# Antibody Fv variants against the Rhizobium etli protein RHE_CH01859

The target is RHE_CH01859, a small UPF0386 family protein from Rhizobium etli. The site centres on a loop with a charged half and a hydrophobic half, flanked by patches of helix and strand.

Target sequence: MDISRTEQRILHLMAQGGRIEIIRDDNRKIENVSCFTRDGWLYPGVDLDLFRRLKRLKAIKSSGGQPYRITERGLRLVRSQLDNR

Starting Fv: VH: QVQLQQSGPRLVRPSQTLSLTCAISGDSDPSALPQDSWIRQSPSRGLEWLGRTQYHNRWHNDYAVSVKSRITVNPDTSRNQFTLQLNSVTPEDTALYYCARAVFLLIGFDSKYTYYWGQGTLVTVSS VL: QSALTQPASVSGSPGQSITISCTGTSSDDVDLNTANWYQQHPDKAPKVLLYEVSKRPSGVSSRFSGSKSGNTASLTISGLQAEDQADYHCSSFGSGNTWVFGGGTKLTVL

The loop runs from T37 to P44, with the charges on R38 and D39 and the hydrophobic surface on W41, L42, Y43 and P44. Target residues have no prefix, while binder residues carry H: or L: for the heavy or light chain and are numbered sequentially along each chain, not by an antibody scheme. All structures and outcomes here come from computation rather than experiment. Each design is made from, and compared with, the best one so far, called the incumbent.

## The loop from T37 to P44

Design 1 makes the substitution L:F93S in CDR-L3, where the phenylalanine lies against D39 and G40. Computed binding goes down, and the starting Fv remains the incumbent. The serine cannot be placed with confidence, but it is probably too small to cover the backbone that a glycine leaves exposed.

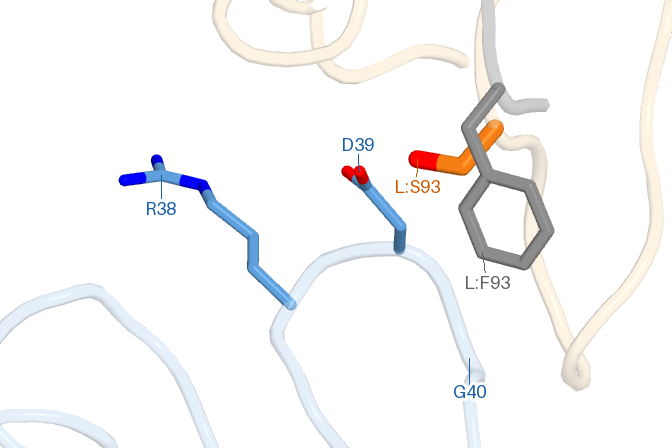
L:F93S beside R38, D39 and G40, with the old side chain in gray, the new one in orange and target residues in blue. Here and below, any dashes link polar atoms that lie close in one sampled model; the description keeps to bonds found in a majority of the models.

Design 2 is H:L33M/L:D31Q. The CDR-H1 leucine touches Y43 and P44, and the CDR-L1 aspartate forms a salt bridge with R38. Predicted binding stays about level, so neither is kept. Methionine retains only P44, and glutamine makes no lasting contact. Either the salt bridge is dispensable here or the methionine offsets its loss.

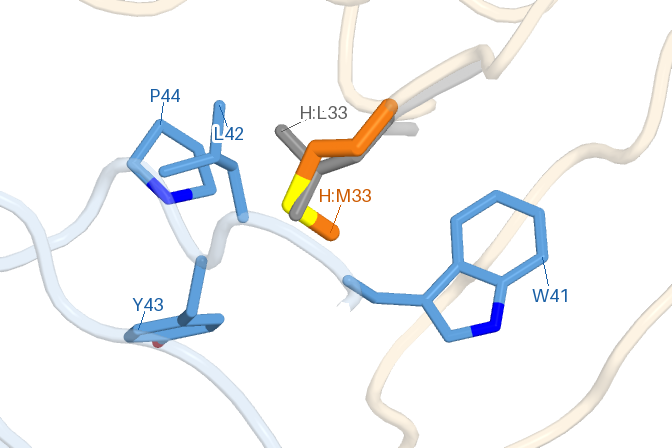
H:L33M next to the target stretch from W41 to P44.

Design 3, H:F104V, replaces a CDR-H3 ring that rests on T37, W41 and Y43. Computed binding hardly moves, and the incumbent stands. Valine reaches only W41, and the backbone hydrogen bond from H:F109 to H12 disappears. The ring's wider reach apparently brings little net benefit.

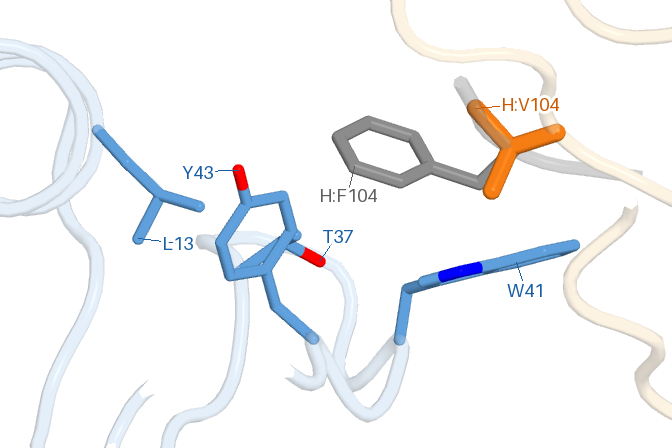
H:F104V among target residues L13, T37, W41 and Y43.

Design 4 is H:Y113K, at a CDR-H3 tyrosine that leans on W41. This is predicted to improve binding greatly, and it becomes the incumbent. Lysine still lies against W41 and adds a salt bridge to D39, although H:R52 loses its hydrogen bond and packing with G40. Lysine probably fits because its hydrocarbon stem can cover the indole while its charged tip meets the carboxylate. It may also ease the repulsion between D39 and the nearby L:E52.

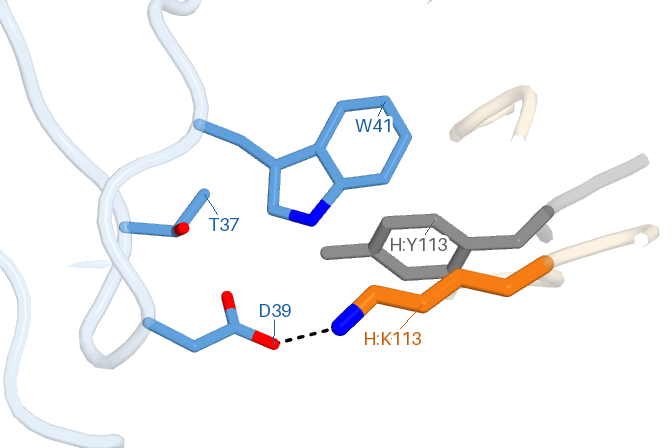
H:Y113K with target residues T37, D39 and W41.

## CDR-H3 and CDR-L3 at the loop and its flanks

Design 5 combines H:F109Y/L:W99Y. The phenylalanine sits on the helical patch at Q8, R9 and L82, and the tryptophan rests against D39. The pair is predicted to impair binding and is dropped. H:Y109 hydrogen bonds to Q8 and trades L82 for R85, while L:Y99 hydrogen bonds to the D39 backbone in place of the old packing. The new polar contacts may not repay the lost nonpolar ones, though either substitution could be responsible.

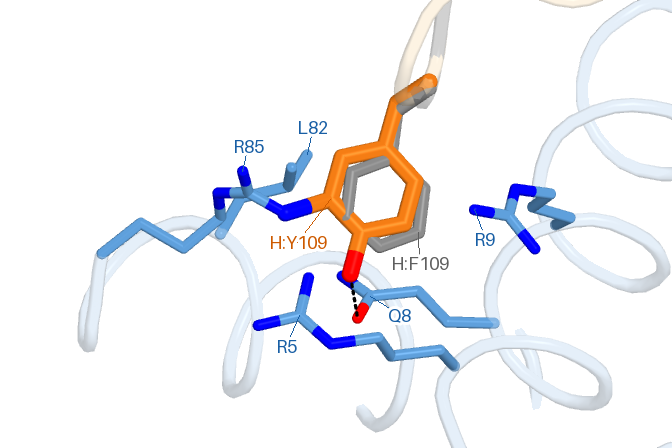
H:F109Y against target residues R5, Q8, R9, L82 and R85.

Design 6, H:F104L, returns to the ring touching T37, W41 and Y43. Computed binding goes up, and the leucine joins H:K113 in the incumbent. It contacts only W41. Around it, H:L106 gains P44, H:L33 leaves Y43, and H:F109 loses its backbone bond to H12. These contacts do not explain the gain well. Leucine may fit beside W41 better than a rigid ring or a short valine, but valine was tried before H:K113 was present.

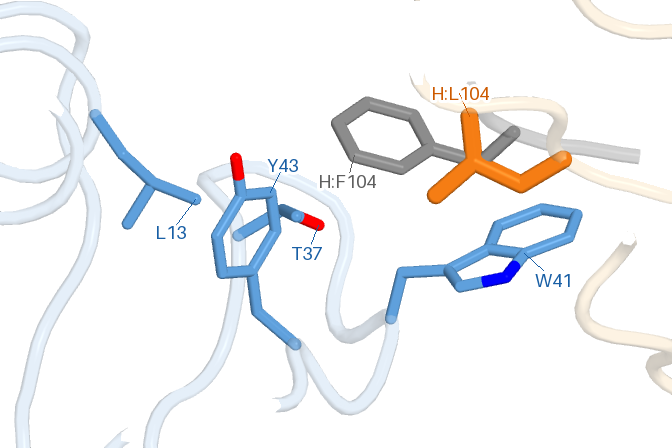
H:F104L facing target residues T37, W41 and Y43.

Design 7 lengthens a CDR-L3 amide with L:N97Q, where the asparagine hydrogen bonds to R19 on a target strand. The prediction is essentially unchanged, so asparagine stays. Glutamine makes the same bond, suggesting that a flexible arginine can accommodate either length.

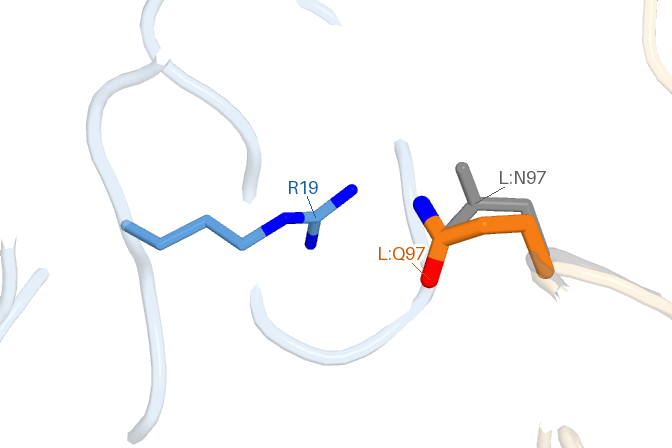
L:N97Q next to target residue R19.

Design 8 is H:L106Y, at a CDR-H3 leucine spanning Y43 and P44. Computed binding holds steady, and the substitution is not kept. Tyrosine touches Y43 but not P44, while H:L33 picks up W41, so the gains and losses may cancel.

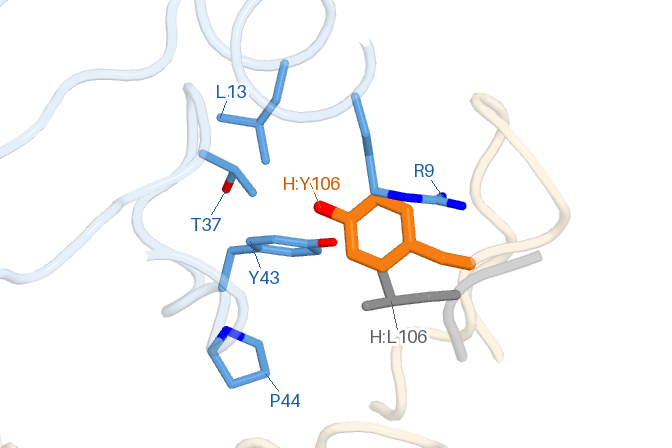
H:L106Y near target residues R9, Y43 and P44.

## The heavy chain around W41 and L42

Design 9 pairs H:H56R/H:L104M. The CDR-H2 histidine lies over L42 and P44, and the leucine meets W41. Predicted binding is about the same, leaving the incumbent in place. Arginine covers the same residues as histidine, presumably with its stem, and methionine reaches T37 as well as W41. That extra reach brings no evident advantage in this combination.

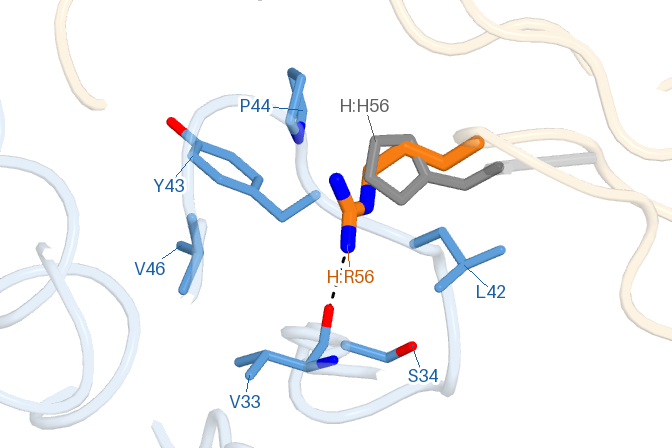
H:H56R with target residues S34, L42 and P44.

Design 10 is H:H60W/L:W99H, changing a CDR-H2 histidine on L42 and the CDR-L3 tryptophan on D39. There is no clear shift in computed binding, and neither is carried forward. The new tryptophan spreads over S34, F36 and L42, whereas the new histidine has no stable hold on the target. A heavy-chain gain could be masking a light-chain loss, or both could be minor.

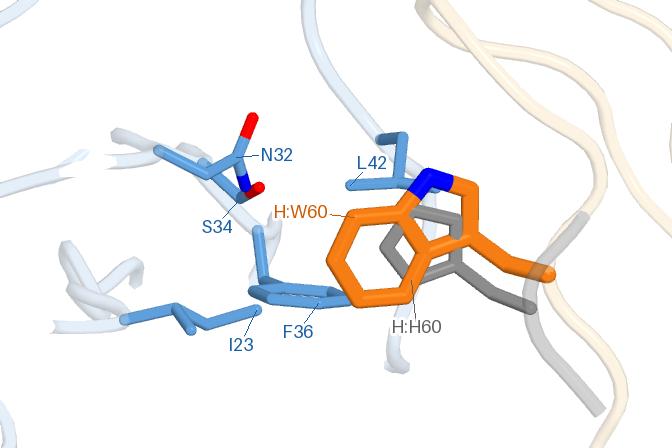
H:H60W beside target residues S34, F36 and L42.

Design 11, H:V103T, puts a hydroxyl on a CDR-H3 residue that only grazes W41. Modelled binding stays where it was, and valine is retained. Threonine is similar in shape and just as peripheral, which likely accounts for the indifference.

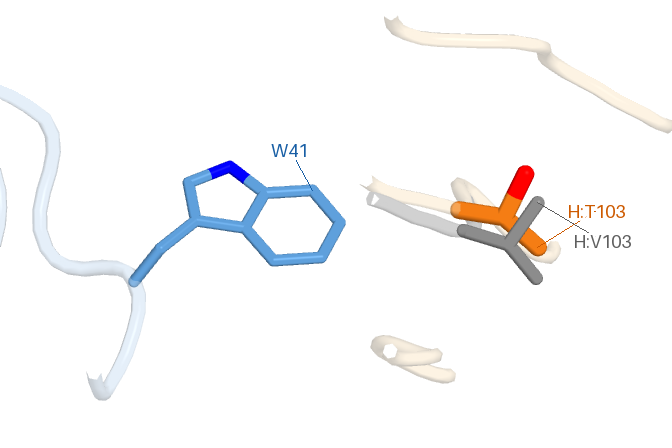
H:V103T near target residue W41.

Design 12 is H:L33F/H:Q54I. The leucine touches P44 and makes a backbone hydrogen bond to W41. The CDR-H2 glutamine rests on L42 and hydrogen bonds to the backbone of G40 and L42. Computed binding goes down sharply, and the pair is discarded.

Phenylalanine now lies on L42 and P44 without the W41 bond, and isoleucine keeps only the L42 packing. The neighbours rearrange too: H:R52 bonds to G40, H:H56 moves from P44 to S34, and H:H60 leaves L42. A likely cause is that isoleucine cannot satisfy the backbone groups that the amide served, although crowding by the new ring may contribute.

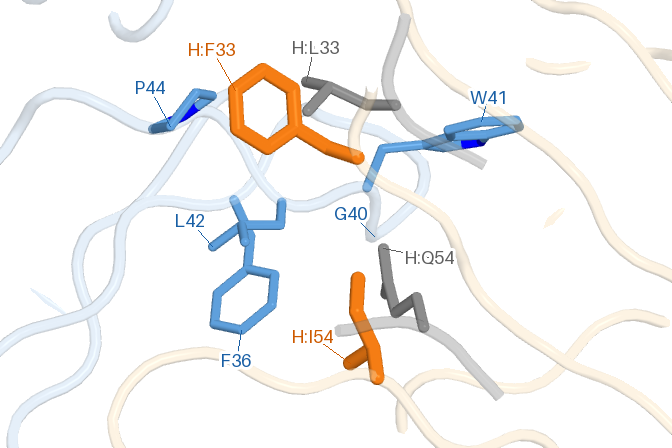
H:L33F/H:Q54I around target residues G40, W41, L42 and P44.

Design 13 combines H:Q35F/L:D31T, replacing a CDR-H1 glutamine against W41 and the aspartate paired with R38. Together they are predicted to impair binding severely, so the incumbent stands. Phenylalanine still meets W41, but threonine finds no steady partner. H:L106 loses P44, L:N33 exchanges its packing on R38 for a backbone hydrogen bond, and H:R52 bonds to G40. Since design 2 lost the same salt bridge without a net cost, the bulky ring is the stronger suspect, though it is not tested alone.

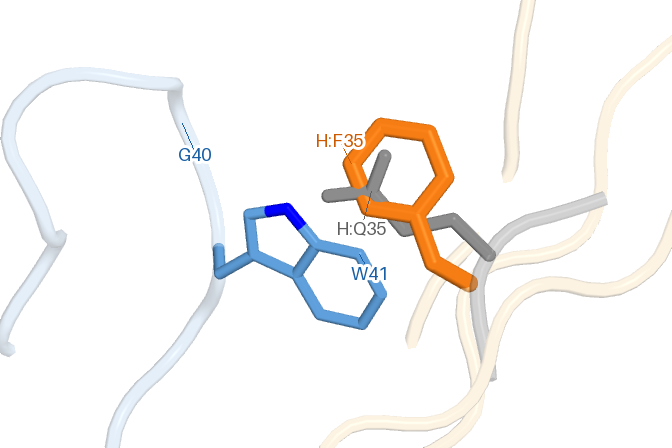
H:Q35F beside target residues G40 and W41.

Design 14 is H:L104M/H:L106I, at the leucines that contact W41 and the Y43–P44 pair, respectively. It is predicted to improve binding, and both substitutions enter the incumbent. Methionine spans W41 and Y43, while isoleucine keeps Y43 and P44. A flexible chain beside a branched one may match this surface more closely. Methionine brought no net gain alongside H:H56R, and isoleucine is not tested alone, so the credit belongs to the pair.

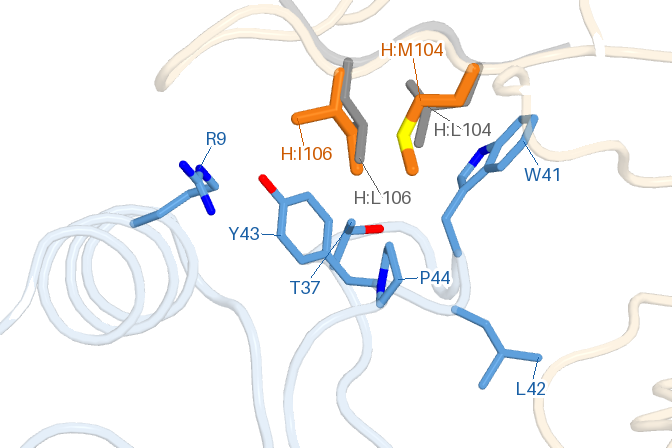
H:L104M/H:L106I against target residues T37, W41, Y43 and P44.

## CDR-H1, CDR-L1 and the ends of the target loop

Design 15, H:P34W, changes a CDR-H1 proline that just brushes W41. Computed binding is little altered, and proline stays. Despite its size, tryptophan also makes only marginal contact, so it probably points largely away from the target. H:L33 gains W41, while H:M104 loses Y43 and H:G108 loses its backbone hydrogen bond to R9.

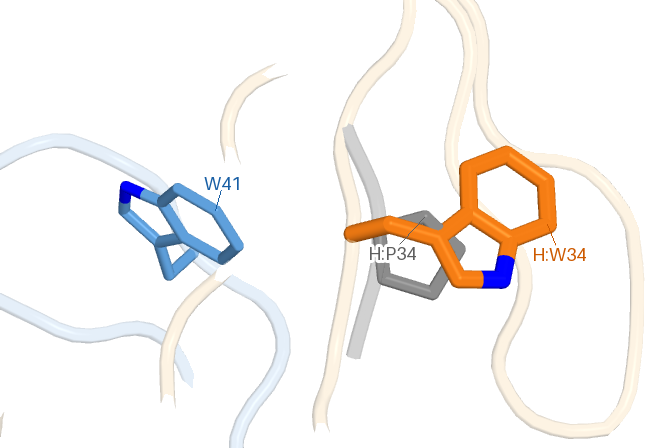
H:P34W near target residue W41.

Design 16 is L:N33M, at a CDR-L1 asparagine lying along R38. It makes no appreciable difference to predicted binding and is not adopted. Methionine lies along R38 too, suggesting that this contact does not need an amide.

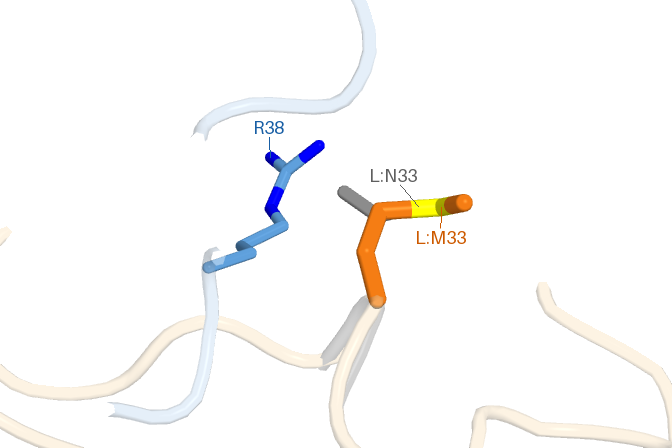
L:N33M alongside target residue R38.

Design 17 introduces prolines with H:L33P/H:I106P. Both old side chains touch P44, and the isoleucine also touches Y43. Computed binding drops, leaving the incumbent unchanged. H:P33 only skims W41, and H:P106 keeps just Y43. H:H56 also comes off P44, while H:R52 bonds to G40. Uncovering P44 is a plausible cause, though proline's constraint on the backbone could also distort either CDR.

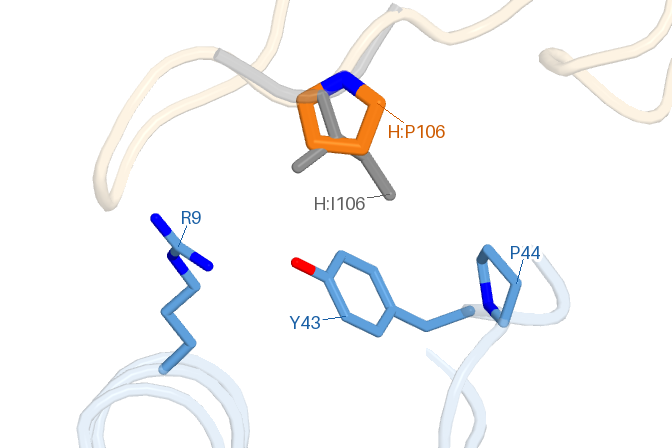
H:I106P with target residues R9, Y43 and P44.

Design 18 is H:I106W/L:D31N, changing the isoleucine on Y43 and P44 and the aspartate that pairs with R38. The combination is predicted to impair binding and is not kept. Tryptophan reaches L13, T37 and Y43 but leaves P44, and H:M104 loses Y43. Asparagine has no persistent contact, although L:F93 now touches R38 and H:R52 bonds to G40. The indole may displace the methionine, the missing charge may matter, or both.

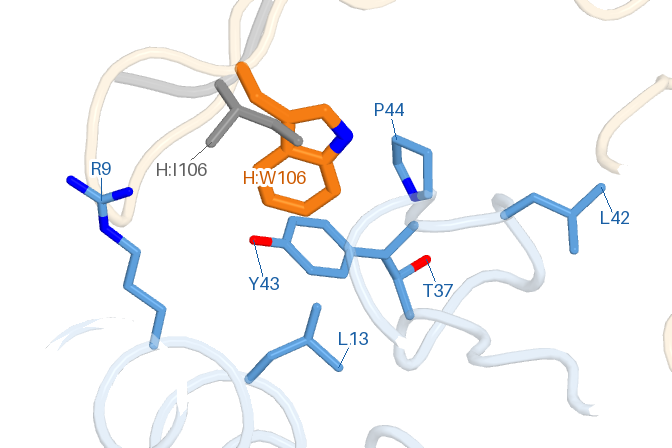
H:I106W among target residues L13, T37, Y43 and P44.

## The interface as a whole

The best of the series is design 14, which differs from the start by H:F104M/H:L106I/H:Y113K. Its computed binding is far better than that of the starting Fv, and its interface is predicted with confidence.

Final Fv: VH: QVQLQQSGPRLVRPSQTLSLTCAISGDSDPSALPQDSWIRQSPSRGLEWLGRTQYHNRWHNDYAVSVKSRITVNPDTSRNQFTLQLNSVTPEDTALYYCARAVMLIIGFDSKKTYYWGQGTLVTVSS VL: QSALTQPASVSGSPGQSITISCTGTSSDDVDLNTANWYQQHPDKAPKVLLYEVSKRPSGVSSRFSGSKSGNTASLTISGLQAEDQADYHCSSFGSGNTWVFGGGTKLTVL

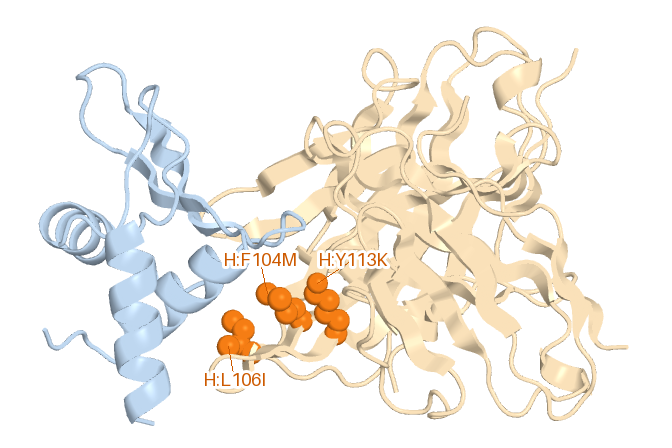
The whole final complex, with the target in pale blue, the binder in pale orange and the side chains that differ from the start as orange spheres.

The predictions most clearly favor lysine at H:113, which offers a positive charge to D39 and a nonpolar stem to W41. Over W41, Y43 and P44, they favor medium-sized, nonaromatic hydrophobic side chains at H:104 and H:106, with methionine and isoleucine the best pair tried. Aromatic rings there give no advantage, even when they touch more of the target.

They also favor keeping the L:F93 ring over D39 and G40. Less certainly, because the evidence comes from paired substitutions, they favor the H:Q54 amide on the loop backbone, H:Q35 beside W41, an aliphatic residue at H:33 on P44, and H:F109 on the helical patch. L:D31 is a reasonable partner for R38, though one design loses it without a net penalty. The substitutions tried at H:34, H:103, L:33 and L:97 make little difference.

The predictions argue against shrinking L:93 to serine, and against the combinations that remove the H:54 amide, put phenylalanine at H:33 or H:35, or put proline or tryptophan at H:106. Added hydrogen bonds are not enough by themselves either, since tyrosines at H:109 and L:99 form new ones and computed binding still goes down.